# Designing a minibinder for a MarR-family regulator

The target is a MarR-family transcriptional regulator from Microbacteriaceae.

Target sequence: MLGLAAGFERRLGGVLDVNPTDMKAMEHLIQAGSLSPTELAGRLGISTAAATLVVDRLVEVGHVDRRPHPHDRRRVVVVPRPASVGRAMAELMPMIGGVARAADALTDAERAAVTRFLGEVREVYREAAAGPAGSGAAAEPPDGR

Starting binder: MKRTKREIKEEMRETIEEFVKVFEEIAFSGDREEGRELYEGFMRKLARLVYELTGNKEIALLLLDIGLER

Computed backbone of the complex, before any changes:
Amino acid sequence: MLGLAAGFERRLGGVLDVNPTDMKAMEHLIQAGSLSPTELAGRLGISTAAATLVVDRLVEVGHVDRRPHPHDRRRVVVVPRPASVGRAMAELMPMIGGVARAADALTDAERAAVTRFLGEVREVYREAAAGPAGSGAAAEPPDGR
Amino acid sequence: MKRTKREIKEEMRETIEEFVKVFEEIAFSGDREEGRELYEGFMRKLARLVYELTGNKEIALLLLDIGLER
Repeated sequence: MLGLAAGFERRLGGVLDVNPTDMKAMEHLIQAGSLSPTELAGRLGISTAAATLVVDRLVEVGHVDRRPHPHDRRRVVVVPRPASVGRAMAELMPMIGGVARAADALTDAERAAVTRFLGEVREVYREAAAGPAGSGAAAEPPDGR
Repeated sequence: MKRTKREIKEEMRETIEEFVKVFEEIAFSGDREEGRELYEGFMRKLARLVYELTGNKEIALLLLDIGLER
């Protein structure tokens, strides 16, 4: 998955000429190499029937193929085409270059401030993604779990 | 020695090209663990290059968090 940012996902969708759901499917497929339709449905948080429609569309536009599962030929896996993977991955270069140029424009003091801010933001998001499993979400003084 | 930004960017391009090449070889296996390991290794290498390119550890760590979150 190329989940660097929502804006990057939109750019990739434009490059591959697919809607946002189909782009997320491509990201999961790139991360895994291949997925069954059921596995893809789980990754997308949608029904298997809906995932089948996503796969049908991606096959029609030429981004994926259905192939027999290598260990059980009665099962099917969805495999992204290398050309589509290459087109999507090529978009990483200009985006990273832009981030590097923005970083170069900062003074040392500004860089330190941005680094601290990003670190704090990352911690906020990490805590939220880990869930409320006994962390500080309930006003109780936790022991660091 | 890998101090110039152009050299780092060229290594990034090579890293991306290698990922696509190996991805093509693995895609036919259907092995979810092998595919996941390839992607995770790629993301970690990319993050190290981003750290070297930007001089910013938190940008590199953010890339890892986004890329590996699912």

All structures and binding outcomes here are computed predictions, untested by experiment.

## Leu63→Phe

Leu63, in the binder's third helix, has no consistent contact with the target. What does a larger, aromatic side chain do here?

The variant is predicted to bind better and becomes the reference, the best design so far, on which new mutations are made. Phe63 reaches the target's Met95 and Ile96, probably covering nonpolar surface that leucine could not, although binder Leu46 loses contact with Ile96.

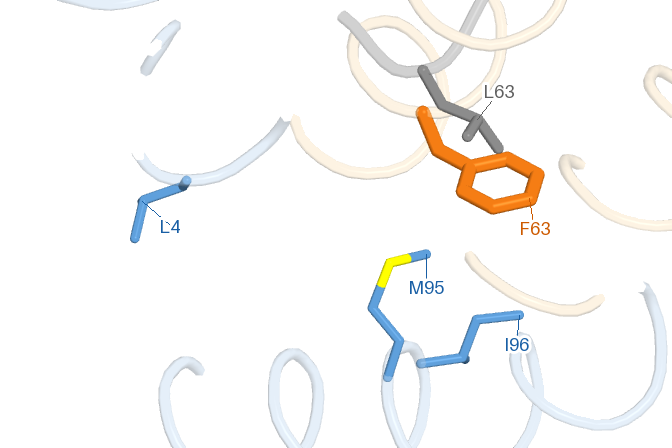
Leu63→Phe near target Leu4, Met95 and Ile96, with the old side chain gray, the new one orange and target residues blue. Here and below, any dashes link polar atoms that lie close in one sampled model; the discussion ignores those that don't recur across predictions.

## Met12→Arg and Phe28→Met

In the binder's first helix, Met12 rests on the target's Met93 and Ile96, and Phe28 on its Arg67. Can arginine and methionine take over?

Predicted binding is far worse, and no reliable bound arrangement emerges. Placing a charge against nonpolar residues is a plausible cause, though the mutations are not tested separately.

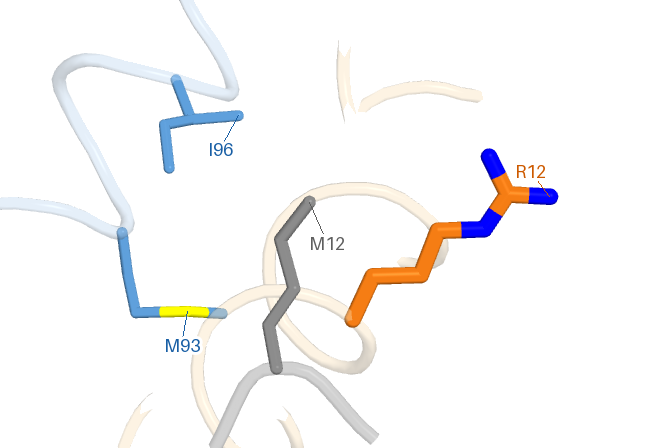
Met12→Arg, overlaid on the reference pose, near target Met93 and Ile96.

## Glu24→Arg and Leu61→Asn

Binder Glu24 lies against the target's Pro82, and binder Leu61 against its Arg122. How do a charge reversal and a polar replacement fare together?

The pair is predicted to bind worse. Both new residues keep the same partners, so the contacts leave the decline unexplained.

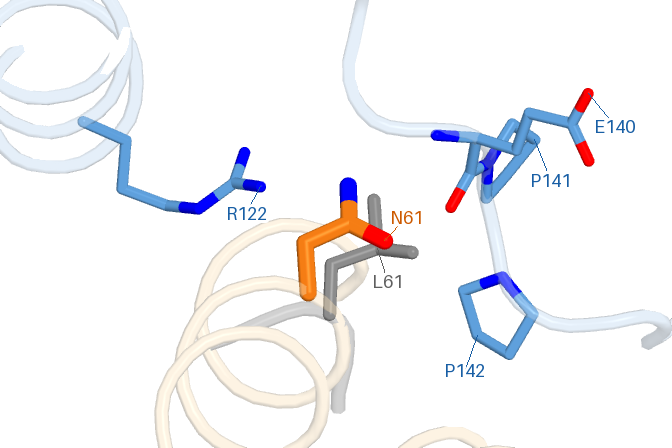
Leu61→Asn near target Arg122, Glu140, Pro141 and Pro142.

## Lys9→Met and Tyr39→Thr

Binder Lys9 only grazes the target's Met93, while Tyr39, in the second helix, packs against the target's Ile30 and Gln31. What follows from removing the charge and the ring?

This variant is predicted to bind far worse, with no dependable placement on the target. Threonine may be too short to replace tyrosine's packing, but Met9 could also contribute.

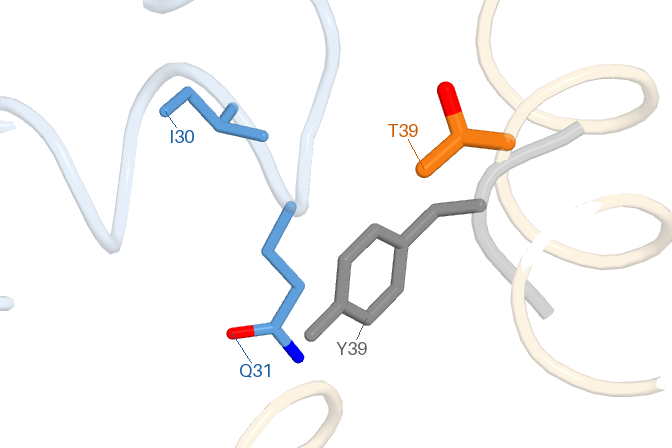
Tyr39→Thr near target Ile30 and Gln31.

## Lys9→Arg

Lys9 is still the binder residue skimming the target's Met93. Does a different positive side chain matter?

Predicted binding is about the same, and the reference stays. Arginine keeps the charge and makes the same marginal contact.

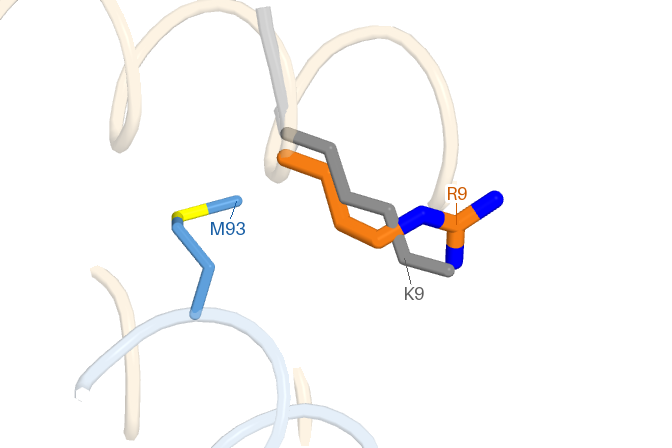
Lys9→Arg near target Met93.

## Ala27→Ser and Gly67→Met

Binder Ala27 brushes the target's Arg67 and Val79, and binder Gly67 has no regular partner. What happens when both grow?

The model predicts better binding, and both mutations enter the reference. Ser27 lightly touches the target's Gly33, Ser34 and Val79, while Met67 packs on its Leu92. That added nonpolar contact is the likelier explanation, though it is not isolated.

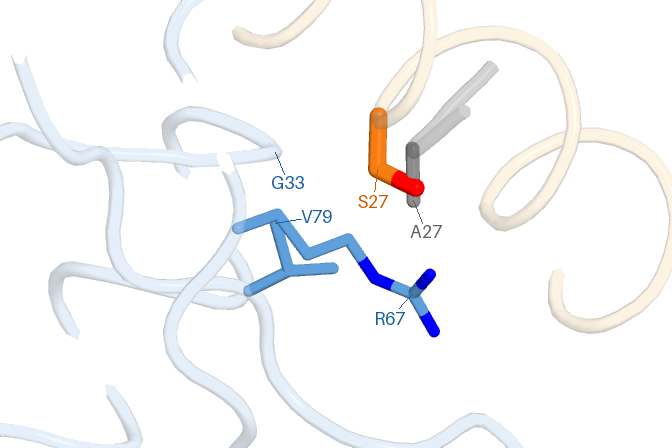
Ala27→Ser near target Gly33, Arg67 and Val79.

## Ser29→His and Leu64→Pro

Binder Ser29 just reaches the target's Pro70, and Leu64, in the third helix, has no lasting target contact. Are such peripheral positions free to change?

The variant is predicted to bind far worse. Neither position changes partners, but binder Met67 loses the target's Leu92, and binder Glu69 its hydrogen bond to target Gln31. Proline lacks the backbone NH a helix needs, so it may distort the helix that positions them.

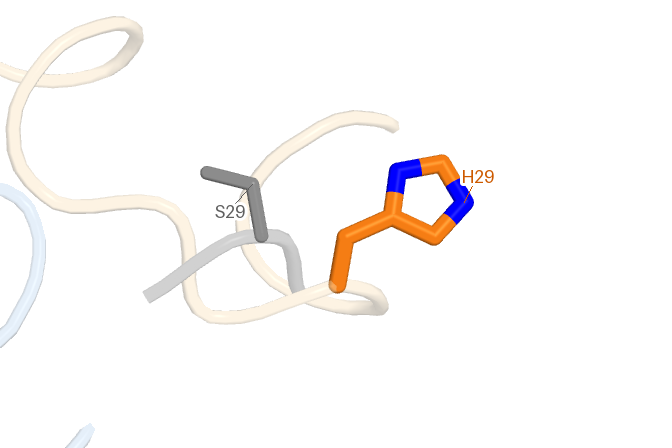
Ser29→His, with no target residue near enough to draw.

## Lys9→Phe and Met43→Phe

Binder Lys9 now sits near the target's like-charged Arg101, and binder Met43 faintly touches its Met89 and Leu92. Do phenylalanines suit these sites?

Together they are predicted to bind better, and both are kept. Phe9 packs on the target's Met93 and Gly97, and Phe43 on its Leu92. Fuller nonpolar packing and relief of charge repulsion probably help.

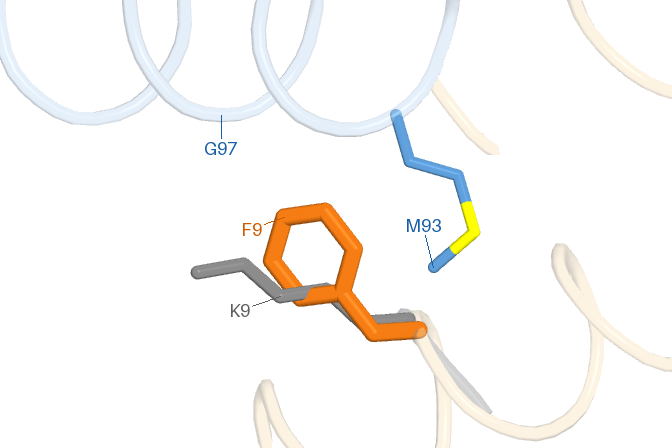
Lys9→Phe near target Met93 and Gly97.

## Phe43→Val and Leu53→Thr

In the second helix, Phe43 contacts the target's Leu92, and Leu53 its Ala100. What if both shrink?

Predicted binding hardly moves, so the reference stands. Thr53 still meets Ala100, but binder Val43 and Phe42 lose Leu92. New packing of binder Phe9 on target Ile96, and binder Ile59 on target Val99, may compensate. The ring at position 43 appears dispensable here.

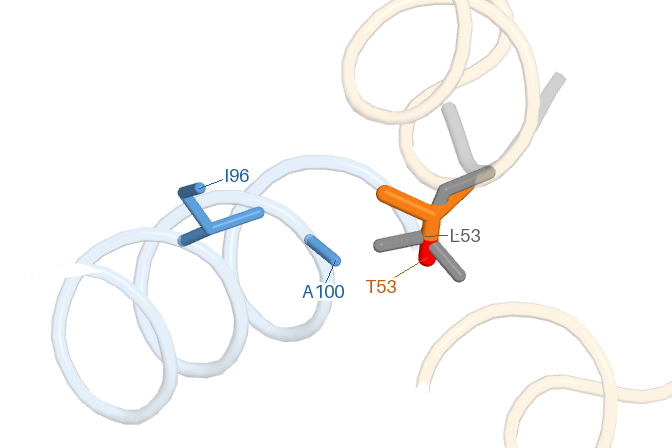
Leu53→Thr near target Ile96 and Ala100.

## Phe23→Ile and Leu61→Pro

Binder Phe23 nestles among the target's Ile30, Gly33, Pro80 and Val85, while binder Leu61 leans on its Arg122. Can isoleucine and proline fill these roles?

The prediction is far worse binding, without a trustworthy pose. Proline within the third helix is the natural suspect, although a poor fit of Ile23 cannot be excluded.

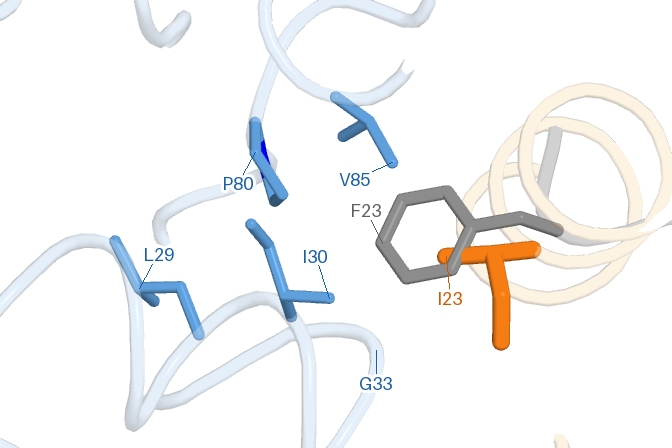
Phe23→Ile, overlaid on the reference pose, near target Ile30, Gly33, Pro80 and Val85.

## Phe28→Glu and Glu69→Gly

Binder Phe28 packs on the target's Arg67, and Glu69, in the binder's tail, skims its Gln31. How much do these contacts matter?

The variant is predicted to bind about as well and is not adopted. Glu28 only grazes Arg67, forming no salt bridge, and Gly69 has no steady partner. Neither original contact seems essential.

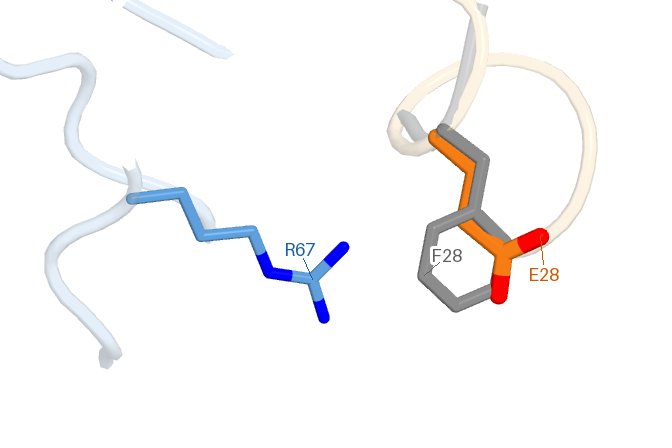
Phe28→Glu near target Arg67.

## Ser29→Thr and Gly35→Ser

Binder Ser29 lightly meets the target's Pro70 and His71, as binder Gly35 does its Gln31 and Ala32. Can such small additions make a difference?

Predicted binding improves, making this the reference. Thr29 keeps the same faint contacts, while Ser35 hydrogen-bonds to the backbone of target Ala32. A small hydroxyl suits this close approach and plausibly explains the gain.

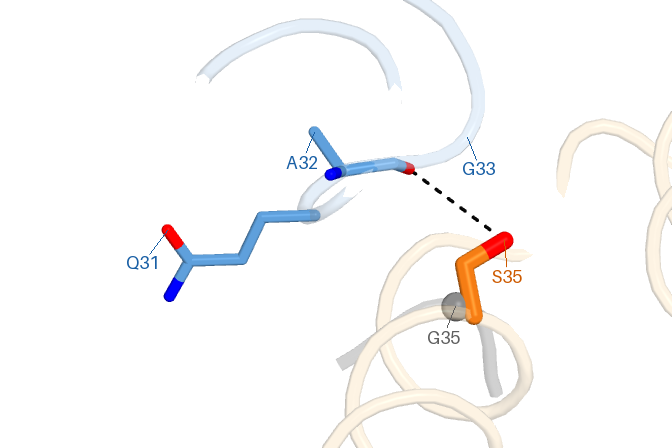
Gly35→Ser near target Gln31, Ala32 and Gly33.

## Arg48→Leu and Ile66→Phe

Binder Arg48 makes no sustained target contact, and binder Ile66 barely reaches the target's Met1 and Ala5. What does more nonpolar surface bring?

Predicted binding is essentially unchanged, and neither mutation is kept. Leu48 remains out of contact. Phe66 packs on the target's Leu4 and Ala5, so added contact need not bring a predicted gain.

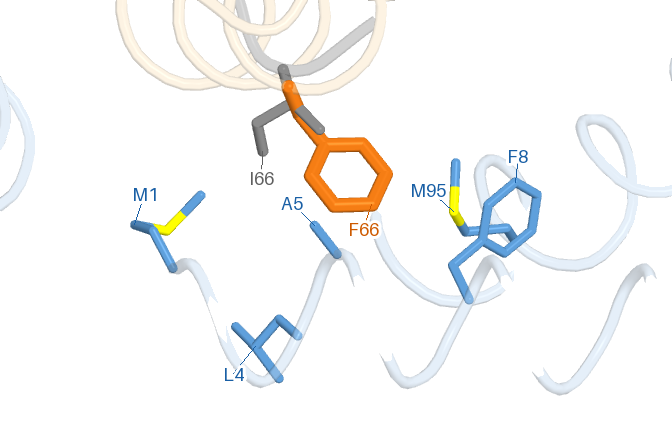
Ile66→Phe near target Met1, Leu4, Ala5, Phe8 and Met95.

## Arg13→Phe and Phe42→Tyr

Binder Arg13 lies along the target's Met93, and binder Phe42 against its Met89 and Leu92. How are a new ring and an extra hydroxyl received?

The variant is predicted to bind far worse. Phe13 retains Met93, but Tyr42 loses both partners, and binder Phe63 loses target Met95. The hydroxyl may fit poorly in these nonpolar surroundings, though Phe13 could share responsibility.

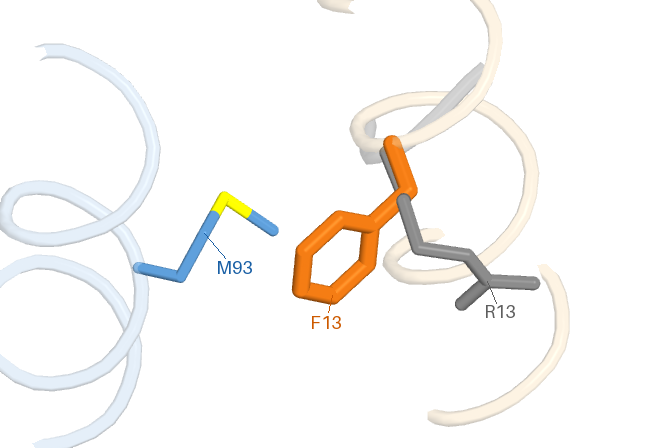
Arg13→Phe near target Met93.

## Glu24→Ile and Arg70→His

Binder Glu24 rests on the target's Pro82, and the terminal Arg70 brushes its Ala129. Do isoleucine and histidine fit here?

Worse binding is predicted. Ile24 keeps Pro82, and His70 grazes the target's Lys24 and Gln31. The contacts offer no clear cause, though both unfavorable variants at position 24 remove its glutamate.

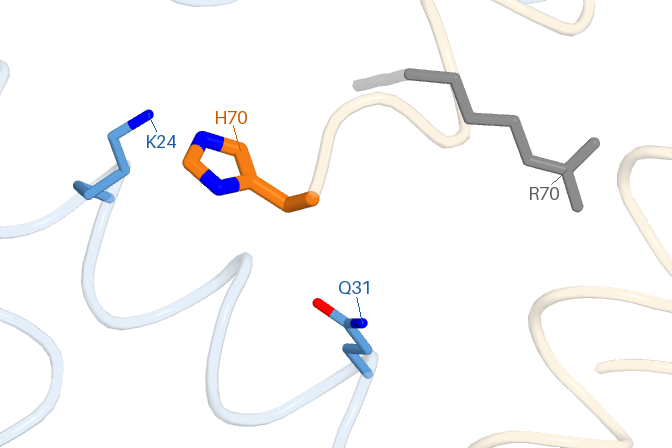
Arg70→His near target Lys24 and Gln31, with the earlier binder overlaid on the new pose.

## Phe23→His and Leu61→Asn

Binder Phe23 sits among the target's Ile30, Gly33, Pro80 and Val85, and binder Leu61 touches its Arg122 and Pro142. Can both become polar?

Predicted binding stays level, leaving the reference in place. Asn61 keeps its partners. His23 packs less widely but hydrogen-bonds to the backbone of target Ile30, perhaps an even trade. Asn61 being tolerated here points tentatively to Arg24 in the earlier decline.

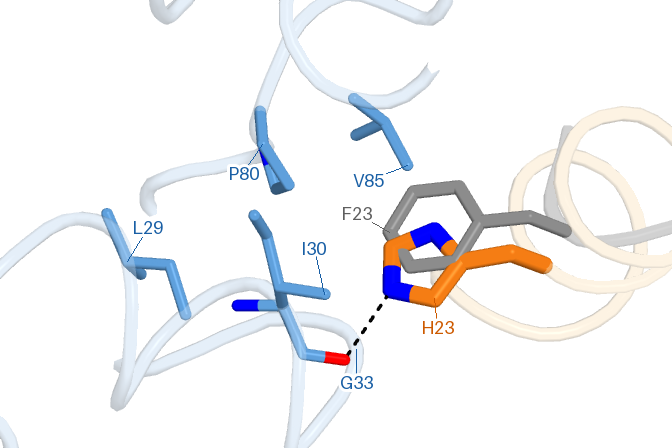
Phe23→His near target Ile30, Gly33, Pro80 and Val85.

## Phe23→Asn and Arg32→Gln

Binder Phe23 occupies that same site. Binder Arg32 packs on the target's Ala32, hydrogen-bonds to its Ser34 backbone and forms a salt bridge with its Glu39. What do neutral amides do instead?

They are predicted to bind better and join the reference. Asn23 hydrogen-bonds to the target's Ile30 backbone, and Gln32 keeps its partners, now hydrogen-bonding to Glu39. Binder Ser35 and Arg36 gain bonds to the target backbone, suggesting that the smaller side chains allow a closer fit.

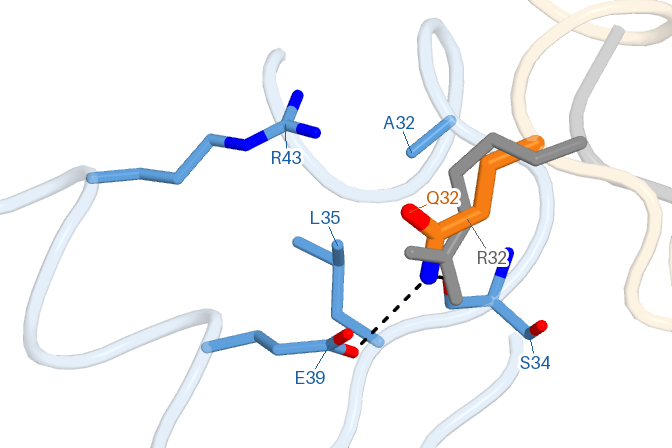
Arg32→Gln near target Ala32, Ser34, Glu39 and Arg43.

## Asn23→His and Ile66→Phe

Binder Asn23 bonds to the target's Ile30 backbone, and binder Ile66 packs on its Ala5. What happens when histidine and phenylalanine appear together?

Predicted binding is far worse. The binder shifts: His23 bonds to the target's Pro80 backbone, the Phe66 backbone bonds to target Gln31, and binder Met12 and Phe19 lose nonpolar contacts. Both residues were tolerated in earlier variants, so their effect probably depends on the surrounding sequence.

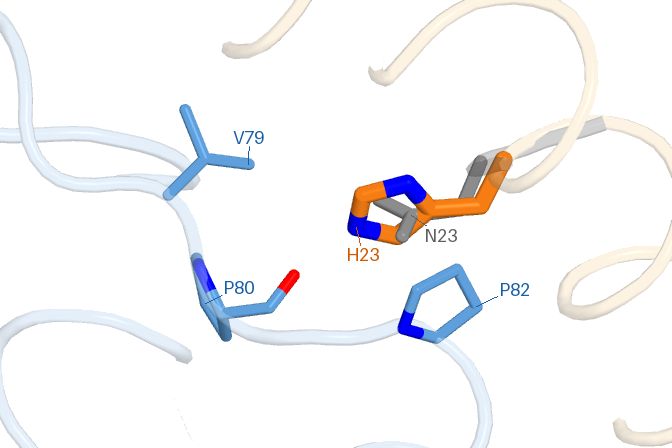
Asn23→His near target Val79, Pro80 and Pro82, with the earlier binder overlaid on the new pose.

## Glu24→Gln and Glu58→Asp

Binder Glu24 touches the target's Pro82. Binder Glu58 packs on its Thr115, Leu118 and Gly119 and pairs with its Arg122. Do conservative swaps matter?

The variant is predicted to bind much as before, and the reference holds. Gln24 keeps Pro82, suggesting that charge is not essential there. The shorter Asp58 packs only on Gly119 but preserves the salt bridge.

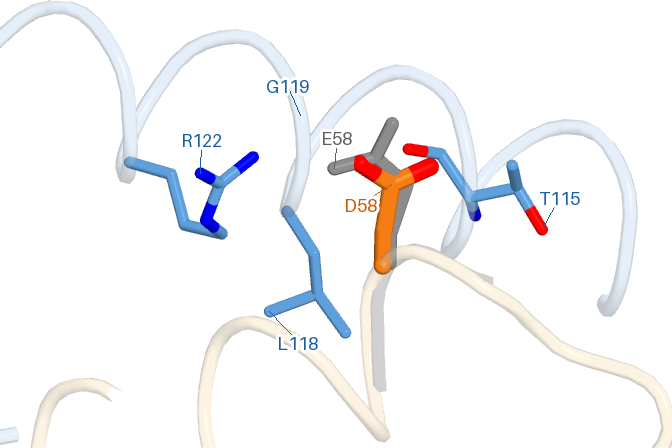
Glu58→Asp near target Thr115, Leu118, Gly119 and Arg122.

## The best design

The best design is the Phe23→Asn and Arg32→Gln variant, which also carries Lys9→Phe, Ala27→Ser, Ser29→Thr, Gly35→Ser, Met43→Phe, Leu63→Phe and Gly67→Met. It is predicted to bind far better than the start, with a confidently modelled interface.

Final sequence: MKRTKREIFEEMRETIEEFVKVNEEISFTGDQEESRELYEGFFRKLARLVYELTGNKEIALLFLDIMLER

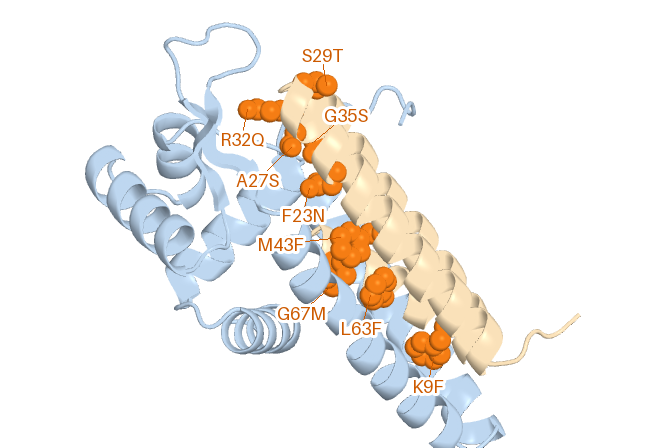
The final complex, with the target pale blue, the binder pale orange and side chains that differ from the start as orange spheres.

## What this target wants from a binder

The predictions favor nonpolar side chains over the target's Met89, Leu92, Met93, Met95 and Ile96, supplied by binder Phe9, Met12, Ile16, Phe19, Phe42, Phe63 and Met67. Only Phe63 shows its benefit as a lone mutation.

Along the target's Ile30 to Ser34, they favor compact, neutral groups that hydrogen-bond to backbone, as binder Asn23, Gln32 and Ser35 do, with Tyr39 packing alongside. Binder Glu58 and Asp65 provide acids for the target's Arg122, and binder Lys5 pairs with its Asp104.

Judging from paired mutations, the predictions discourage proline in the third helix, charge at binder position 12, a hydroxyl on Phe42, shrinking Tyr39, and arginine or isoleucine at position 24. They also caution against assuming that a mutation tolerated in one design will suit the next.